The binder covers a mostly helical surface of its target, a MarR family DNA-binding transcriptional regulator from Actinomycetota. The patch takes in a neighboring loop and mixes leucine, alanine and threonine with charged glutamate and arginine side chains. A 66-residue minibinder lays its first two helices against it.

Target sequence: MTVLRDEGLTVEELTVWRMLRRAQVRITRHLEAELLVAHDLPLASYEVLLQLAESPGRRLRMNDLAGRVLLSRSGLTRLIDRLQRDGLVAREACADDARGLFAVLTEAGETRLAEATPTYLRGIRAQFLDVLNAGEIGQIRAMLGRLDLTGAP

Starting binder sequence: MKELEYFAYFLAGLLKYGYFEAAEIFLRYERKKSEEEFKELKRKLIRIVKKELPDNKEAFEFLEKQ

Every structure and outcome here comes from computation, and none has been confirmed by experiment. Each variant is built on the best design so far, the incumbent, and compared with it. Replacements are always in the binder, and target residues are labeled as such.

## Variant 1: F10L, E24K

F10L with E24K is predicted to be strongly unfavorable for binding. In the incumbent, F10 on helix 1 rests against target T117 and L121, while E24 on helix 2 forms a salt bridge with target R58. The variant cannot be placed reliably on the target. Leucine offers less surface than phenylalanine, and lysine would repel the arginine, so either replacement could be responsible. The starting design stays.

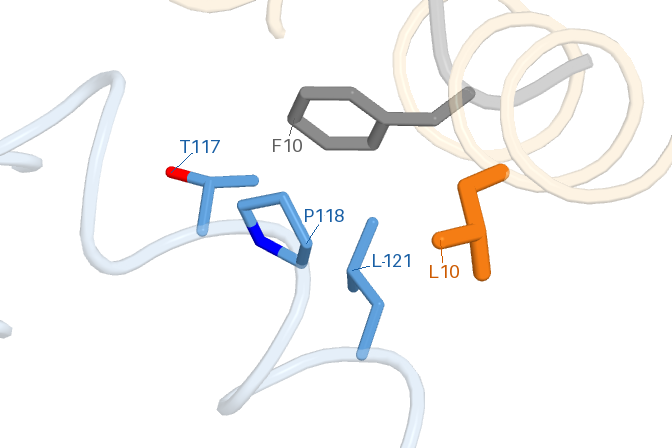
F10L beside target T117, P118 and L121, with the old side chain gray, the new one orange and target residues blue. Here and below, any dashes link polar atoms that lie close in one sampled model; the text counts only contacts that most of the models share.

## Variant 2: L14G, Y19H

When you put L14G and Y19H into the binder, predicted affinity rises. L14 on helix 1 only grazes target E54, and glycine makes no lasting contact. In the binder's loop, histidine lies against target E54 as tyrosine did. Removing a nonpolar group near a carboxylate may help, or histidine may suit it better, but the contacts do not decide. Both replacements are carried forward.

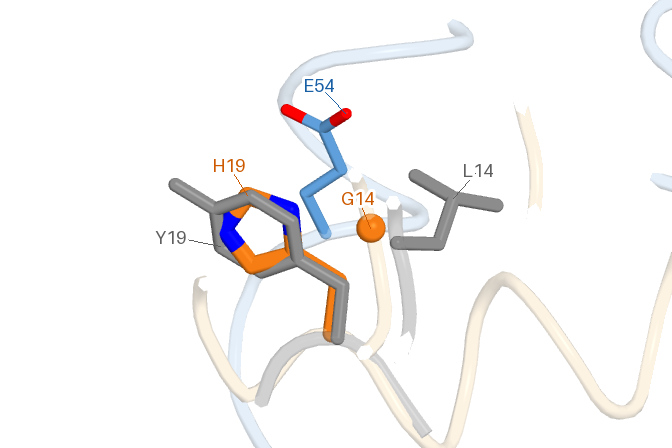
Y19H and L14G around target E54.

## Variant 3: E3D, F10L, E21Q, I25V

After E3D, F10L, E21Q and I25V, the binder shows a large predicted loss in affinity. In the incumbent, E3 pairs with target R122 and F10 covers target T117 and L121. On helix 2, E21 touches target P56 and hydrogen bonds to the backbone of target G57 and R58, while I25 sits among target A53, R58 and E110.

No dependable complex emerges, and the variant is dropped. F10L has now appeared in two large losses, which casts suspicion on it without isolating it.

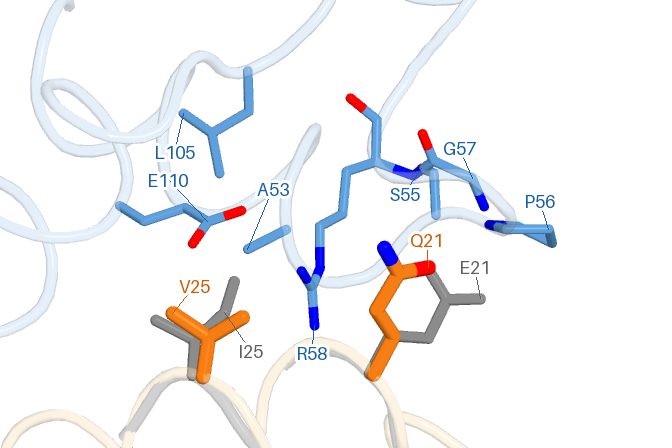
E21Q and I25V, overlaid on the earlier pose, with target A53, S55, P56, G57, R58, L105 and E110.

## Variant 4: E3D

E3D alone has essentially no effect on predicted binding. Aspartate is one carbon shorter, yet from the start of helix 1 it keeps the salt bridge to target R122 and also leans on that residue. Binder Y29 picks up contact with target T111. E3D by itself is therefore unlikely to explain the previous loss. The incumbent keeps E3.

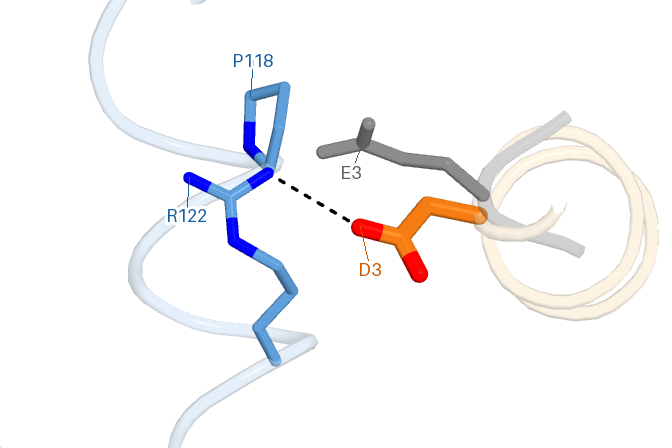
E3D near target P118 and R122.

## Variant 5: Y6D

With Y6D in the binder, modelled affinity rises. Tyrosine on helix 1 lies against target R125. Aspartate preserves that contact and adds a salt bridge, so matching the arginine's charge is the likely benefit. The gain comes even though binder K2 now brings its own positive charge close to the same arginine. This variant becomes the incumbent.

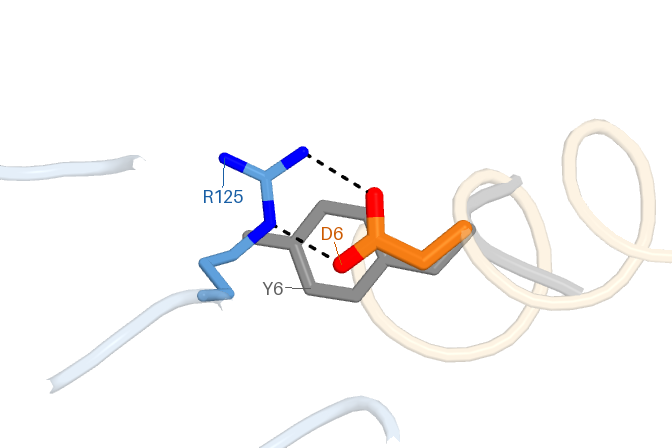
Y6D beside target R125.

## Variant 6: F7L, E30Q

After F7L and E30Q, the binder is expected to gain affinity. F7 on helix 1 presses on target T117 and L121, which leucine merely brushes. Position 30 has no persistent target contact before or after. Meanwhile, binder D6 reaches target L121 and binder F10 reaches target L50. A smaller residue at position 7 may let its neighbors settle closer, although removing the charge at position 30 could also matter. Both replacements are kept.

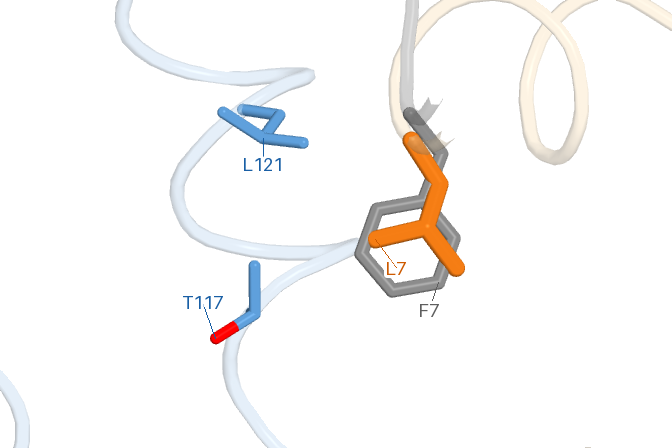
F7L with target T117 and L121.

## Variant 7: K2R, F26L

K2R with F26L is computed to be highly unfavorable. The incumbent's K2 lies against target R125, and arginine retains its positive charge. F26 on helix 2 covers target L113, A114 and T117, a largely nonpolar patch that leucine may fill less well. The variant has no credible bound position, so that explanation remains an inference. Neither replacement is adopted.

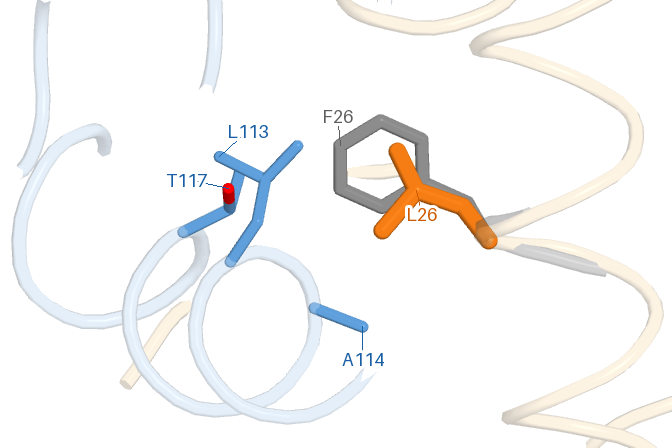
F26L, overlaid on the earlier pose, with target L113, A114 and T117.

## Variant 8: E21I, F26R

When you introduce E21I and F26R, predicted affinity falls sharply. Isoleucine cannot make the side-chain hydrogen bond from E21 to the backbone of target G57. Arginine would bring a charge onto target L113, A114 and T117, where burial is probably costly. Again the binder's placement is uncertain, and the incumbent stands. Both variants lacking F26 fare badly, though each carries a second change.

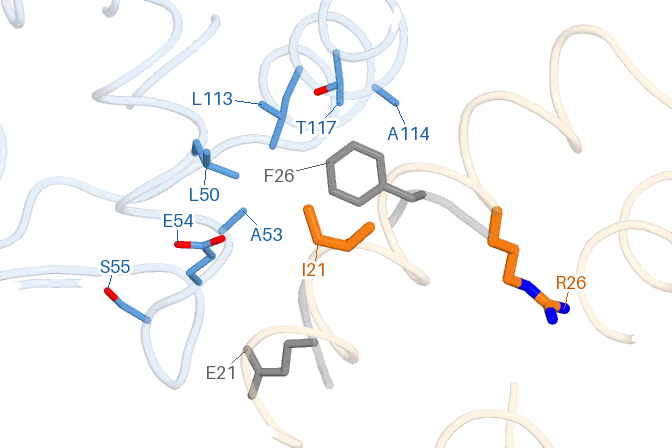
E21I and F26R, overlaid on the earlier pose, with target L50, A53, E54, S55, L113, A114 and T117.

## Variant 9: K2R, G13L, G14Q, Y17E

After K2R, G13L, G14Q and Y17E, all on helix 1, the binder shows a computed gain over the incumbent. Where G14 had no stable contact, glutamine lies against target E54 and hydrogen bonds to it. Position 2 leaves target R125, ending a close approach of like charges. Position 17 gives up its contact with target P153, and position 13 stays off the interface.

The new hydrogen bond is an attractive explanation, but relief of repulsion could contribute, as could replacing two glycines with better helix formers. All four are carried forward. The presence of K2R here also points toward F26L as the trouble in variant 7.

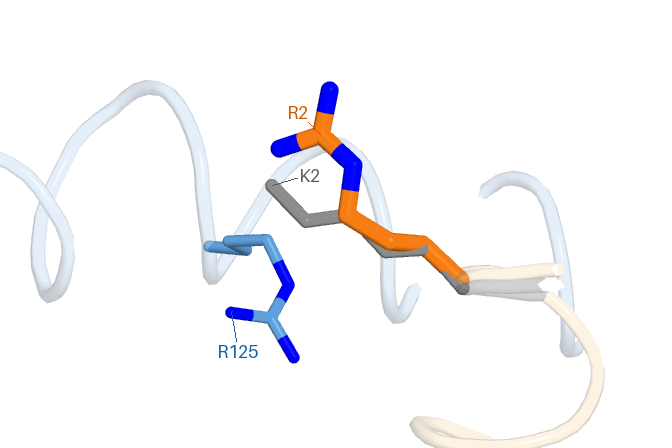
K2R with target R125.

## Variant 10: E3D, H19F, I25V, R28A

The combination of E3D, H19F, I25V and R28A is very unfavorable in the prediction. The binder shifts on the target. Position 3 trades target P118 for a salt bridge with target R85, position 19 moves from target E54 to target Q24, and position 25 leaves target A53, R58 and E110 for target R29. Alanine removes the salt bridge from binder R28 to target E110, and binder F10 loses target L50. The new contacts evidently do not compensate for the old ones, and the variant is discarded.

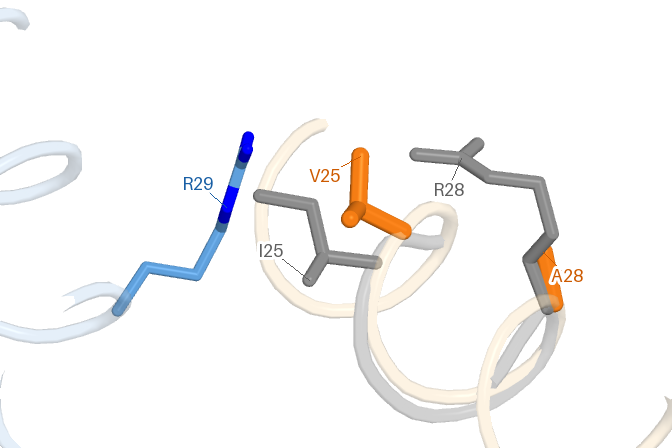
I25V and R28A with target R29, the old binder overlaid on the new pose.

## Variant 11: E21L, R28M

Put E21L and R28M into the binder, and expected affinity falls. In this incumbent, E21 touches target P56, hydrogen bonds to the backbone of target G57 and pairs with target R58. Leucine only skims target A53 and G57. R28, farther along helix 2, pairs with target E110, whereas methionine finds no steady partner. Nonpolar side chains appear to be poor substitutes along this charged edge, so the incumbent is unchanged.

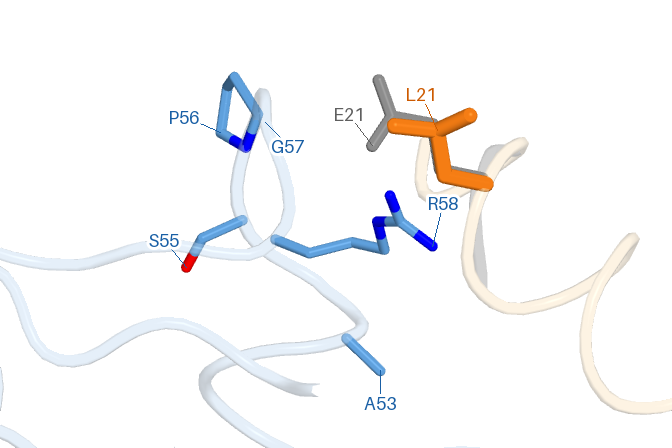
E21L with target A53, S55, P56, G57 and R58.

## Variant 12: Q14L

After Q14L, the binder shows a large loss in modelled affinity. Glutamine's amide donates a hydrogen bond to target E54, which leucine cannot do, and the variant finds no reliable binding arrangement. This single replacement shows that position 14 matters in the incumbent, probably because the carboxylate favors a polar neighbor. The starting design does dock with L14, however, so the size of the penalty seems to depend on the surrounding sequence. Q14 stays.

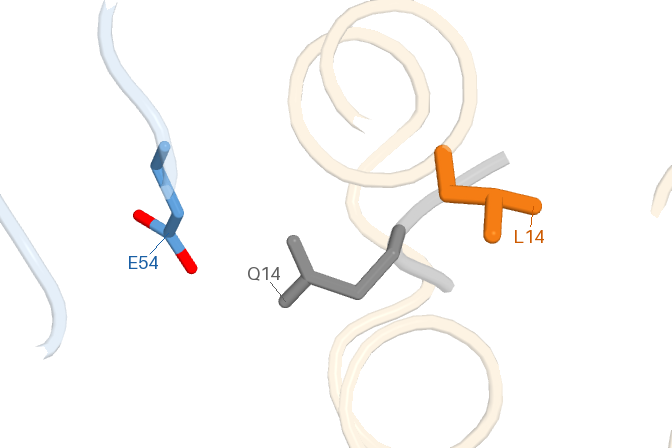
Q14L, overlaid on the earlier pose, beside target E54.

## Variant 13: Q14R, Y29E

Q14R with Y29E is predicted to be markedly unfavorable. Arginine turns the hydrogen bond with target E54 into a salt bridge. On helix 2, Y29 spans target T111, A114 and E115; glutamate keeps the first two and hydrogen bonds to the threonine.

Elsewhere, binder L7 gains target P118, but binder E17 comes near the like-charged target E54. Binder A22 and I25 both lose target A53, and binder E21 loses its bond to target G57. New polar bonds may be outweighed by poorer seating of helix 2. Neither replacement is kept.

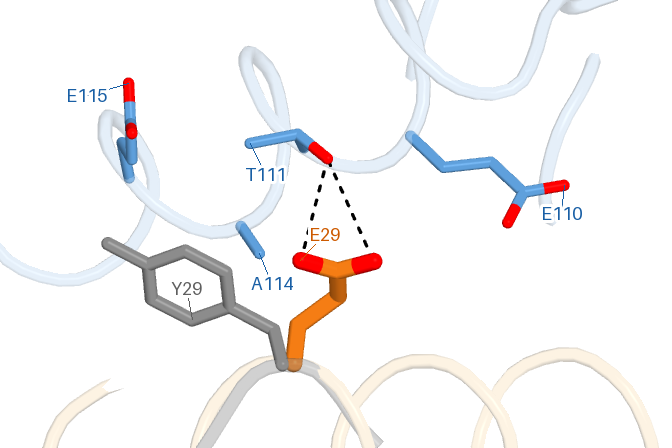
Y29E with target E110, T111, A114 and E115.

## Variant 14: E3I, E21N, R28S, Y29R

When you make E3I, E21N, R28S and Y29R together, computed affinity drops steeply. Position 3 still touches target P118. Arginine at position 29 loses target E115 but keeps target T111 and A114, pairs with target E110, and hydrogen bonds to target T111 and the backbone of target E107.

Against this, serine loses R28's salt bridge, and asparagine at position 21 makes only glancing contact with the target loop. As in variant 11, giving up E21 and R28 together is a plausible cause. The incumbent remains.

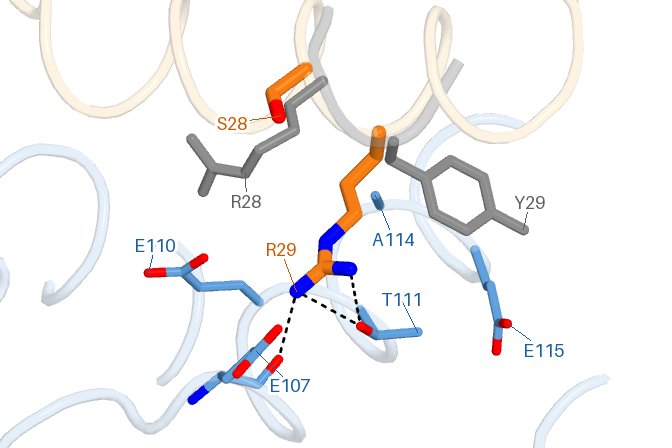
Y29R and R28S with target E107, E110, T111, A114 and E115.

## Variant 15: F10Y, H19Y, E21T, Y29N

After F10Y, H19Y, E21T and Y29N, predicted affinity is far below the incumbent's. Tyrosine at position 10 holds target T117 and L121 but loses target L50, perhaps because its hydroxyl suits that leucine poorly. Position 19 still meets target E54, although binder Q14 no longer rests against it. Threonine at position 21 retains only a contact with target R58, without the salt bridge, and asparagine at position 29 only target A114. The interface thins in several places, so no single replacement can be blamed. None is retained.

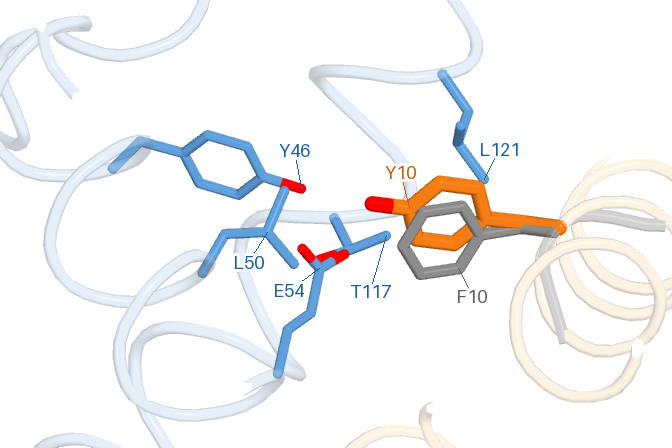
F10Y with target Y46, L50, E54, T117 and L121.

## Variant 16: E3Y, F10S, A22H, I25V

Together, E3Y, F10S, A22H and I25V are strongly unfavorable for predicted binding. No trustworthy complex results, leaving only the old contacts to reason from. E3 touches target P118, F10 spans target L50, T117 and L121, A22 on helix 2 sits against target A53 and E54, and I25 meets target A53, R58 and E110. Serine and valine remove nonpolar surface, while histidine may crowd a space that fits alanine. The variant is set aside.

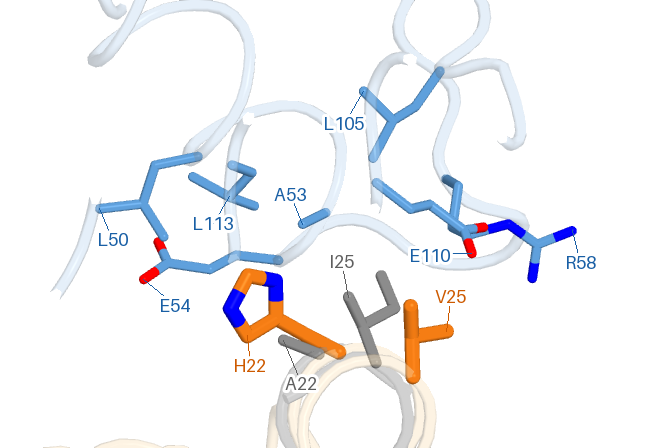
A22H and I25V, overlaid on the earlier pose, with target L50, A53, E54, R58, L105, E110 and L113.

## What the target wants

The best design is variant 9, predicted to bind far better than the start, with a confidently modelled interface. It carries K2R, Y6D, F7L, G13L, L14Q, Y17E, Y19H and E30Q.

Final binder sequence: MRELEDLAYFLALQLKEGHFEAAEIFLRYQRKKSEEEFKELKRKLIRIVKKELPDNKEAFEFLEKQ

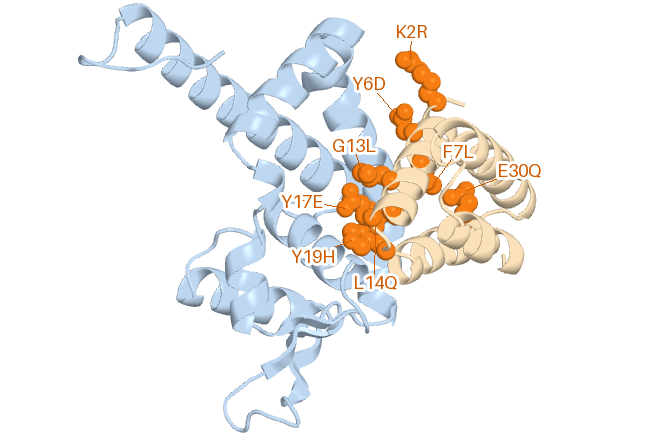
The whole final complex, with the target pale blue, the binder pale orange and side chains that differ from the start as orange spheres.

The predictions favor a nonpolar center: F10 over target L50, T117 and L121, and F26 over target L113, A114 and T117. Beside them, a small A22 and a larger I25 meet target A53, and Y29 lies across target T111, A114 and E115. Every variant that changes these binder positions does much worse, though always with other replacements present.

Around that center, the predictions favor polar partners. The clearest evidence, from single replacements, supports aspartate at position 6 for target R125 and glutamine at position 14 for target E54. Combined replacements support glutamate at position 21 for target G57 and R58, and arginine at position 28 for target E110. Position 3 accepts either acidic residue, and position 7 does not need an aromatic ring.

The modelled results argue against shrinking the two central phenylalanines or making them polar, enlarging position 22, and placing nonpolar side chains at positions 14, 21 and 28. They also suggest that a new salt bridge is worth little if established contacts are lost along the way.